# Reading an interface: a minibinder for an antibiotic biosynthesis monooxygenase

Our target is an antibiotic biosynthesis monooxygenase from Bacteroidota, possibly a single domain of it, and the binder has 94 residues. All structures and outcomes here are model predictions, which experiments might not bear out.

Target sequence: MSLPKNNFYAVIFSSTKNDTLEGYAEMDEITMNLAKEQPGYLGYESVNHENKGIFISYWESMDAIENWRKNATHQMAKSNAKNWYKRYLSQICLVESSHLFEKE

Starting binder: SPPRTSIAAIARLMMRMMYEGDPAAGRELVRIAREEGPDEVLRFAKAFRAHGFYFPGFQGFDEEEMSEEAARAANRRIDALIRELERLRRALNQ

Co-folded model of the target and the binder:
């Protein structure tokens, strides 16, 4: 994952899920693979622990985010997120600066 | 041997079959399952059946409500695919 130093976007989805969700991990895998093919996609991070999850995707521009949203919406049925989640929070954020450290 | 079909390609076919009613997409999914094994396609078909597709981070933004008839049709199509894939898996494991 190679990110610009500044002025890119993060889409953050934080959730607490209802009980067991068969197939949920598979749908996250599918979504990641579709997003990787979208123009302006920069990267993806996700963690899950028990029924909580955080999903972050990174994008070059608001145009890239909007194009991905429209493509996803036109090609698929809406999920009923209220049936799967006790709560969720969706945030679109401008990243004004970042620092990456990686150990060799 | 030829490269395996990507997860993204399988997902796109699944969405065309379910939500657009494209029978060629359904036939292609069965062809992939025959040539590459049914487990991966079946795994994703069951996920689509349970959840539909969604992109994390965009729930609630500009979502359009699917009609009950369209939702039932998508479920009939995916259920039919799952039955076919399970028959194929049983046949290949004999």
């Amino acid at each position: 994952m190679s990110l610009p130093k500044n002025n890119f976007y993060a889409v953050i989805f934080s959730s607490t899920k209802n009980d067991t969700l068969e197939g949920y991990a598979e749908m996250d895998e599918i979504t990641m693979n579709l997003a990787k093919e979208q123009p302006g996609y920069l990267g993806y991070e996700s963690v899950n622990h028990e029924n909580k999850g955080i999903f972050i995707s990174y994008w070059e521009s608001m145009d890239a985010i909007e194009n991905w949203r429209k493509n996803a919406t036109h090609q698929m049925a809406k999920s009923n997120a209220k049936n799967w989640y006790k709560r969720y929070l969706s945030q679109i954020c401008l990243v004004e600066s970042s620092h990456l450290f990686e150990k060799e | 041997s030829p490269p395996r079909t990507s997860i993204a390609a399988i997902a796109r076919l699944m969405m065309r079959m379910m939500y657009e009613g494209d029978p060629a997409a359904g036939r292609e999914l069965v062809r992939i399952a025959r040539e590459e094994g049914p487990d991966e396609v079946l795994r994703f078909a069951k996920a689509f059946r349970a959840h539909g597709f969604y992109f994390p981070g965009f729930q609630g933004f500009d979502e359009e409500e699917m009609s009950e008839e369209a939702a039932r049709a998508a479920n009939r199509r995916i259920d039919a695919l799952i039955r076919e894939l399970e028959r194929l898996r049983r046949a290949l494991n004999q």

The binder's first and third helices lie against the target helix running through Glu26, Ile30 and Leu34, with binder Arg12 forming a salt bridge to target Glu37. A long binder loop, aromatic at Phe53, Tyr54, Phe55 and Phe58, reaches among the target's helices toward its strands. Each variant is built on, and compared with, the best design so far: the baseline.

## 1. F55R + P56G + M66V

The predicted call on F55R + P56G + M66V is worse. Binder Phe55 loses its hold on target Thr31 and Trp68, and position 56 lets go of target Phe13, Thr31 and Phe55. Val66 only grazes the target. Trading two rings for a charge and a flexible glycine plausibly loosens the loop. The baseline stands.

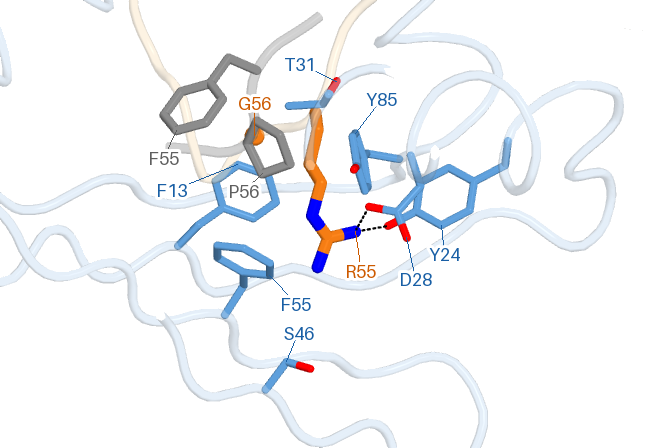
F55R + P56G near target Phe13, Thr31 and Phe55, with old side chains gray, new ones orange and target residues blue. Only one of the repeated predictions is pictured each time, with dashes for its possible hydrogen bonds; some don't hold up in repeat predictions, and the text doesn't count them.

## 2. Y54F + P56M + E65D

With Y54F + P56M + E65D, predicted binding is about flat. Binder position 54 loses its hydrogen bonds and keeps only target Trp84, while Met56 finds target Tyr24 and Met27 in place of proline's partners. Asp65 remains peripheral. Gains and losses may cancel, and the edits are not kept.

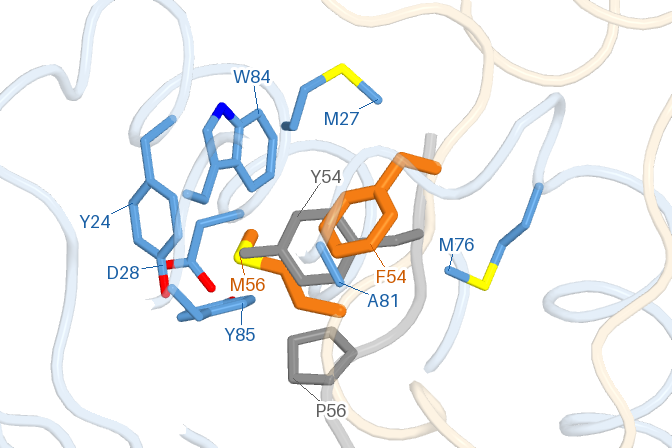
Y54F + P56M beside target Tyr24, Met27 and Trp84.

## 3. A47L + G60V

A47L + G60V makes a better predicted binder. Binder Leu47 touches only target Glu26, whereas alanine also reached Met27. Val60, however, packs against target Ile65 and Ile92, nonpolar surface that glycine left unused. That is an attractive explanation, but the pose also shifts and neither edit is tested alone. This becomes the baseline.

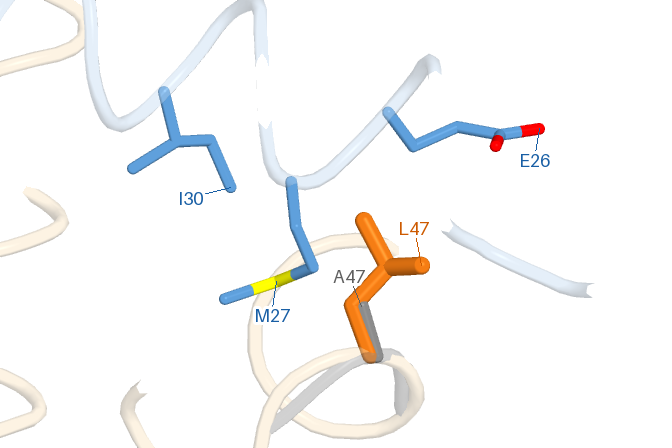
A47L near target Glu26, Met27 and Ile30, with the old binder laid onto the new pose.

## 4. G52L + F53L + E63H

For G52L + F53L + E63H, the interface is predicted to bind far worse. No reliable pose emerges, so we have only the old contacts: binder Phe53 rests on target Leu34 and Ala72, while Gly52 and Glu63 hardly engage. Replacing glycine may restrict the loop's shape. The baseline stays.

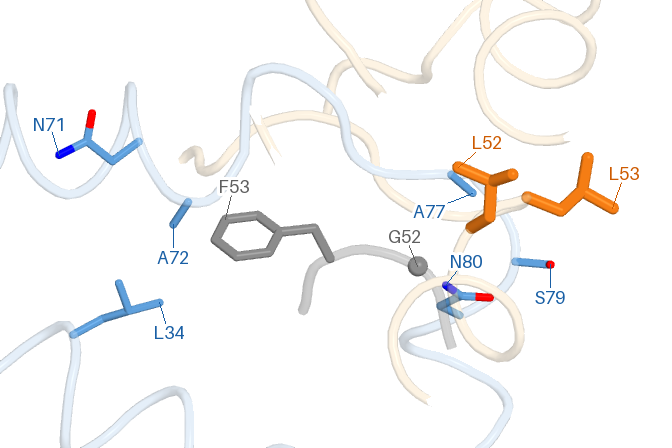
F53L + G52L laid onto the earlier pose, near target Leu34, Ala72 and Asn80.

## 5. R12Y + E20L + Q59V

The R12Y + E20L + Q59V complex is predicted to bind far less tightly, and its pose is uncertain. Tyrosine cannot reproduce binder Arg12's salt bridge to target Glu37. Binder Gln59, which meets target Tyr88 and Ser90, is also replaced, as is the marginal Glu20. We cannot apportion the loss, and keep none of them.

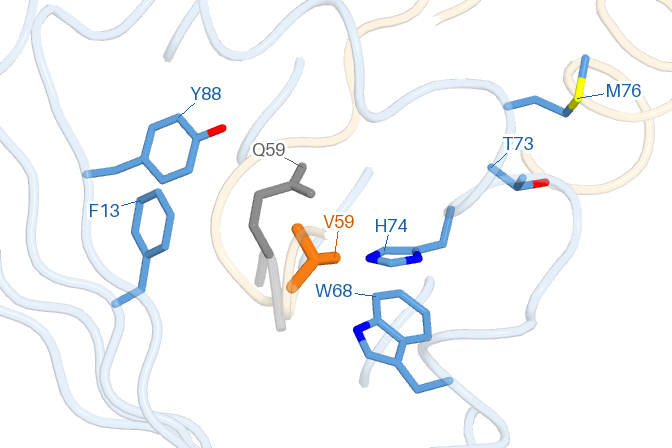
Q59V near target Phe13, Thr73 and Tyr88.

## 6. F44S + F55K + P56F

Carrying F44S + F55K + P56F, the binder falls far short of the baseline in predicted binding. Ser44 gives up target Ile30, and Lys55 keeps target Trp68 but loses Thr31, Leu34 and Ala72. Binder Phe56 moves onto target Met32, Ala35 and Trp68. Polar side chains probably cover this nonpolar surface poorly. The variant is dropped.

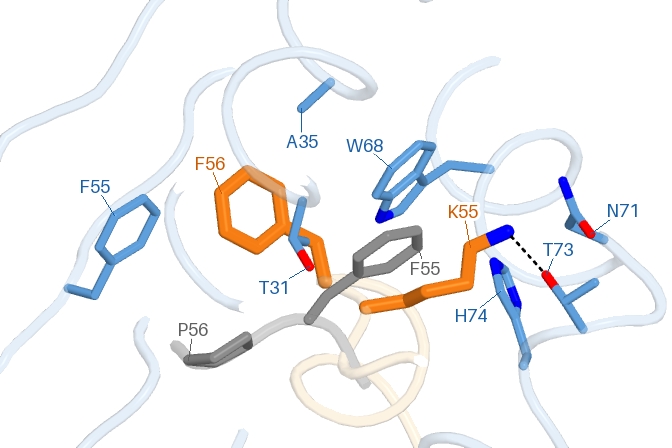
P56F + F55K near target Thr31, Ala35 and Trp68, with the old binder laid onto the new pose.

## 7. P56V + G57V + F61E

The predicted call on P56V + G57V + F61E is far worse, with no dependable pose. In the baseline, binder Pro56 lies against target Tyr24, Asp28 and Thr31, and Phe61 against target Arg69. Two branched valines may not suit the bend that proline and glycine allow. We keep the baseline.

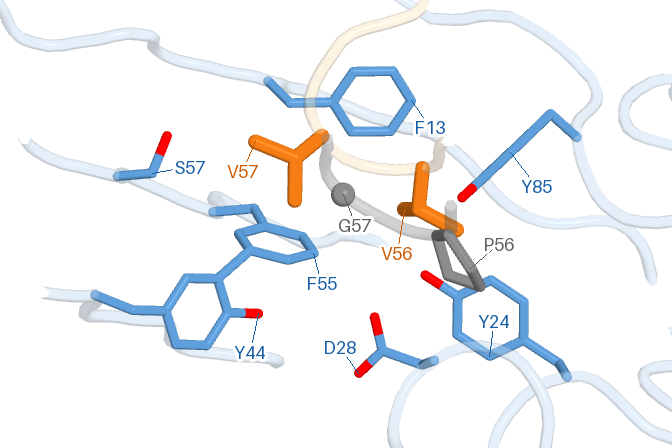
P56V + G57V near target Phe13, Tyr24 and Asp28.

## 8. H51F + F61Y + M66W

H51F + F61Y + M66W leaves predicted binding about level. Binder Phe51 keeps histidine's packing on target Glu22, Gly23, Met27 and Trp84, though a backbone hydrogen bond to Asn80 goes. Tyr61 still meets target Arg69, and Trp66 adds target His74. Ring-for-ring exchanges appear tolerated here, but are not carried forward.

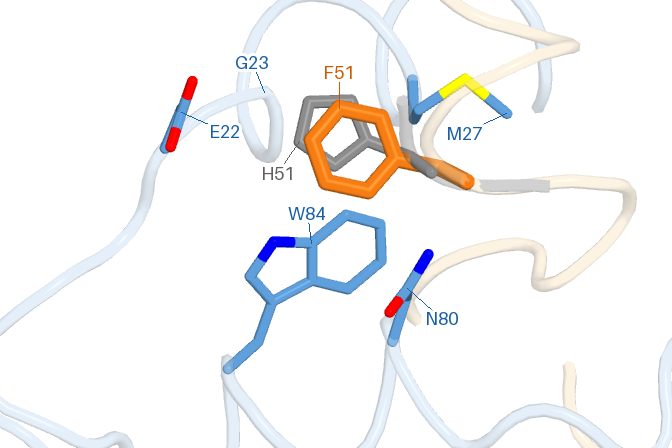
H51F beside target Glu22, Gly23, Met27 and Trp84.

## 9. R12M + Y19W + H51S

R12M + Y19W + H51S makes a far poorer predicted binder, without a trustworthy pose. Met12 has no charge to offer target Glu37, Ser51 lacks a ring to lay on target Trp84, and Trp19 enlarges a residue touching target Gln75. Any of these could matter. The baseline holds.

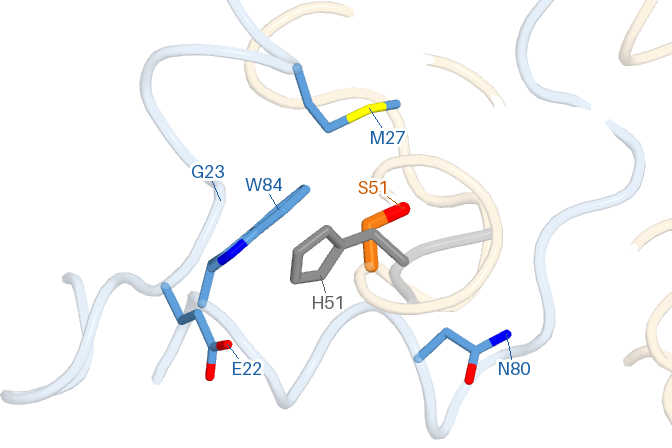
H51S near target Glu22, Met27 and Trp84.

## 10. F53W + F55P + F58M

With F53W + F55P + F58M, the interface is predicted to bind better. Binder Trp53 spreads over target Met27, Ile30, Thr31 and Leu34, where phenylalanine reached Leu34 and Ala72. Pro55 touches less than its predecessor but may stiffen the loop. Met58 takes over the pocket that binder Phe58 has come to occupy, lined by target Met32, Tyr41, Phe55, Trp59 and Trp68; a flexible, nonpolar chain suits such aromatic walls. All three enter the baseline and share the credit.

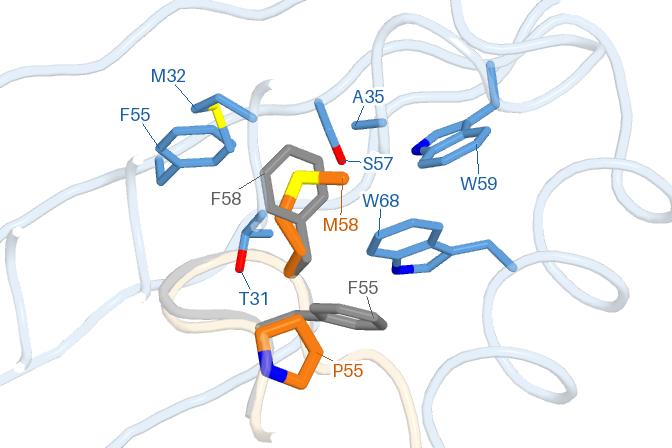
F58M + F55P near target Thr31, Met32, Phe55, Trp59 and Trp68.

## 11. Y54F + P56M + E65D

On this baseline, the Y54F + P56M + E65D complex is predicted to bind more tightly. Binder Phe54 keeps target Ala81, Trp84 and Tyr85, exchanging Met76 and Ser79 for Asn80 and Tyr88. Met56 retains proline's partners, adds target Tyr85 and makes a backbone hydrogen bond to Thr31. Asp65 now engages target Lys78 and the Ser79 backbone.

These same edits made no predicted difference in variant 2, so their value evidently depends on the surrounding design. This is the new baseline.

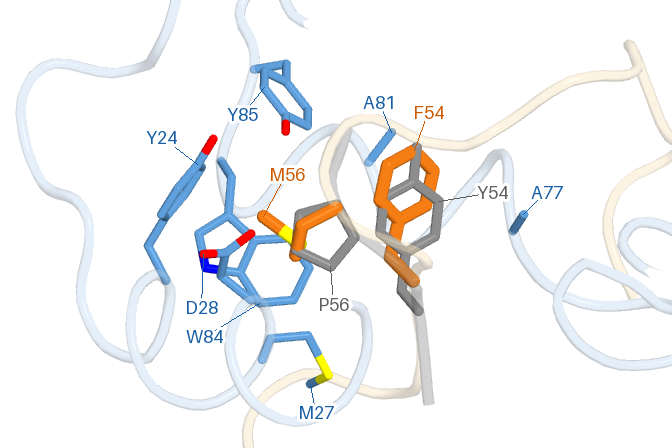
Y54F + P56M among target Tyr24, Met27, Trp84 and Tyr85.

## 12. D22S + A71S

D22S + A71S underperforms the baseline in predicted binding. Neither binder position touches the target steadily, before or after, so direct contacts do not explain this. Elsewhere, binder Phe54 loses target Trp84, hinting at an indirect effect. The edits are discarded.

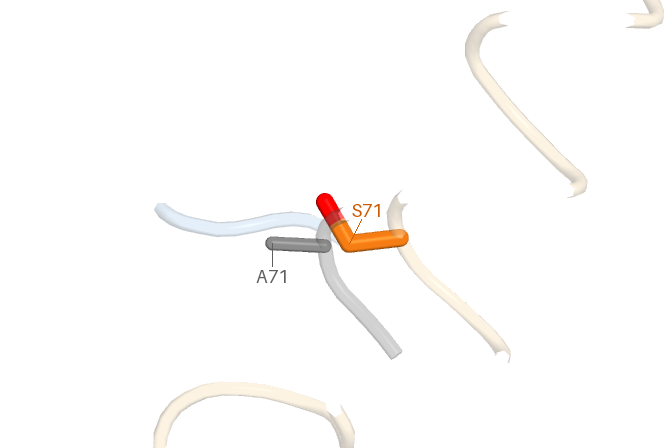
A71S, with no target residue close enough to be drawn.

## 13. R43K + F54I + Q59V

The predicted call on R43K + F54I + Q59V is far worse. Binder Ile54 loses target Tyr85 and Tyr88, while Val59 loses target Thr73, Tyr88 and the backbone hydrogen bond to Ser90. Position 43 was marginal already. The shorter, branched side chains probably cannot span this aromatic surface. The baseline is unchanged.

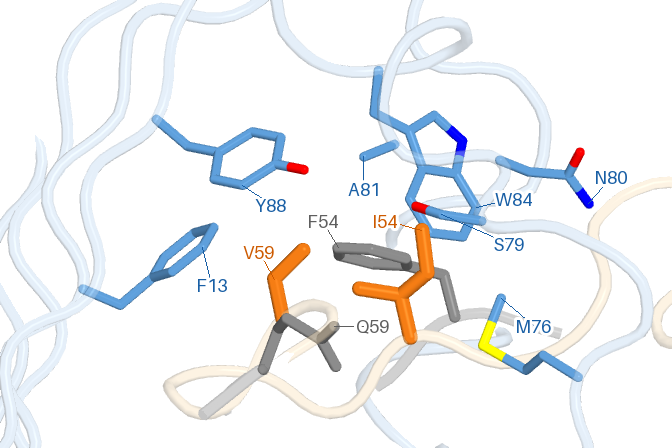
F54I + Q59V near target Phe13, Trp84 and Tyr88.

## 14. F54Y + V60I + E64Q

With F54Y + V60I + E64Q, predicted binding goes down. Binder Tyr54 loses target Tyr88 but gains Met76 and a backbone hydrogen bond to Thr31. Ile60 swaps target Arg69 for Ile92, and Gln64 just brushes the target. These mixed changes offer no clear cause, and none is kept.

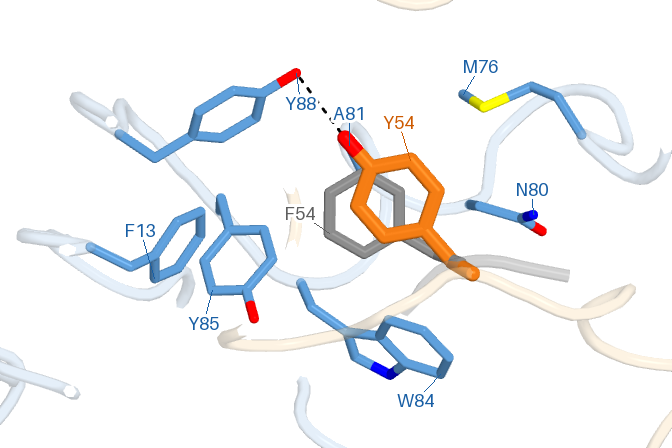
F54Y beside target Met76, Trp84, Tyr85 and Tyr88.

## 15. A8M + R12K

A8M + R12K yields a far poorer predicted binder. Lys12 preserves the salt bridge to target Glu37, so charge alone is not enough. Met8 shifts from target Glu37 toward Ile30 and Asn33, and binder Ile7 and Ala11 lose partners. Bulk at position 8 may displace the first helix. The baseline remains.

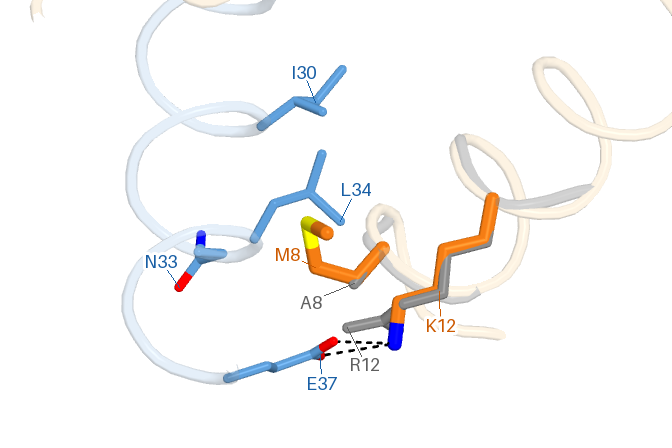
A8M + R12K against target Ile30, Asn33, Leu34 and Glu37, with the old binder laid onto the new pose.

## 16. A8L + M58L + E63A

For A8L + M58L + E63A, the interface is predicted to bind far worse. Binder Leu58 no longer reaches target Ala35, Tyr41 or Trp59, suggesting an underfilled pocket, and Ala63 forfeits a salt bridge to target Arg69. With Leu8, binder Ile7 and Ala11 again lose partners, consistent with crowding. We drop the variant.

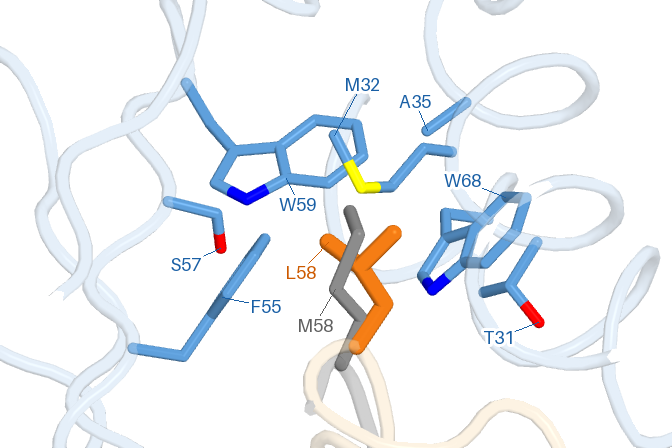
M58L near target Met32, Ala35, Trp59 and Trp68.

## 17. L47F + F61L + D65Y

The L47F + F61L + D65Y complex is predicted to bind far less tightly. Binder Phe47 adds target Ile30, but Leu61 loses target Ile65 and Ile92, and Tyr65 leaves target Lys78 and Ser79 for Met76. The losses along the loop seem to outweigh the gain on the helix. The baseline stands.

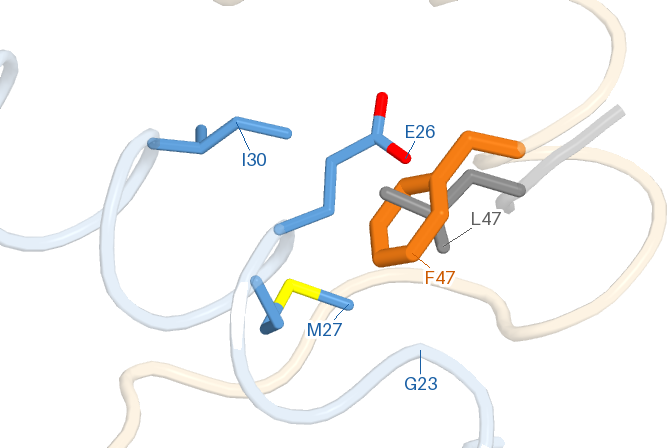
L47F beside target Gly23, Glu26, Met27 and Ile30.

## 18. V60D + D65S

Carrying V60D + D65S, the binder trails the baseline by far in predicted binding. Asp60 hydrogen-bonds to target Ser90 but abandons Val11, Ile65, Trp68 and Arg69, while Ser65 loses target Lys78 and Ser79. A carboxylate is probably ill suited to valine's largely nonpolar niche. Neither edit is kept.

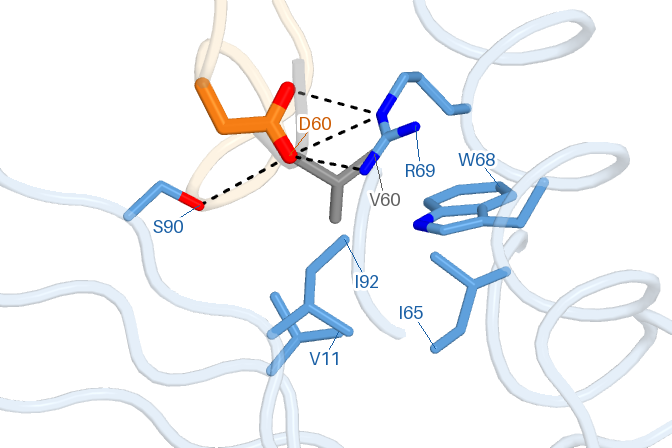
V60D near target Val11, Ile65, Trp68 and Ser90.

## The overall best design

Variant 11 is the best, combining A47L + F53W + Y54F + F55P + P56M + F58M + G60V + E65D. It is predicted to bind far better than the start, with a confidently modelled interface.

Final binder: SPPRTSIAAIARLMMRMMYEGDPAAGRELVRIAREEGPDEVLRFAKLFRAHGWFPMGMQVFDEEDMSEEAARAANRRIDALIRELERLRRALNQ

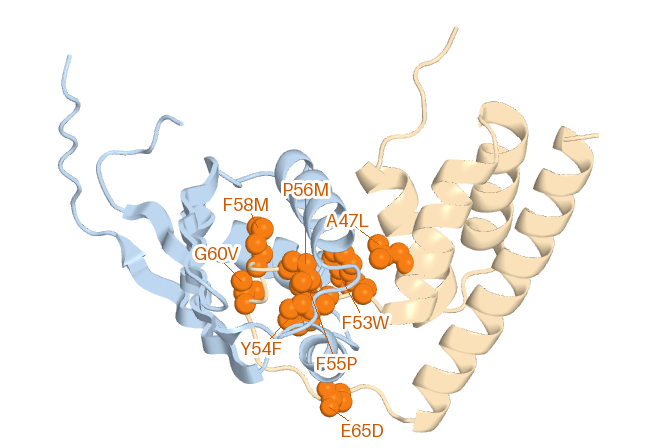
The whole final complex, with the target pale blue, the binder pale orange and side chains that differ from the start as orange spheres.

## What this target wants

Because edits came in groups, these preferences are inferences. The predictions favor a binder loop that carries most of the interface with nonpolar side chains: Trp53 across the target's Met27 to Leu34 face, Phe54 against target Trp84, Tyr85 and Tyr88, and Met56 by target Tyr24, with Pro55 between them. Met58 fills the pocket at target Tyr41 and Trp59, while Val60 and an aromatic residue at 61 cover the patch around target Ile65.

Around this core, they favor a ring at binder position 51, nonpolar residues at 44 and 47, a small Ala8, and Gln59 along the target's strands. At the rim, binder Arg12, Glu63 and Asp65 meet opposite charges on target Glu37, Arg69 and Lys78.

The predictions argue against bulk at binder position 8, positive charge at 55, negative charge at 60, and shorter, branched replacements at 54, 58, 59 and 61. They also favor judging each edit in its current surroundings, since the same changes can be neutral on one baseline and helpful on another.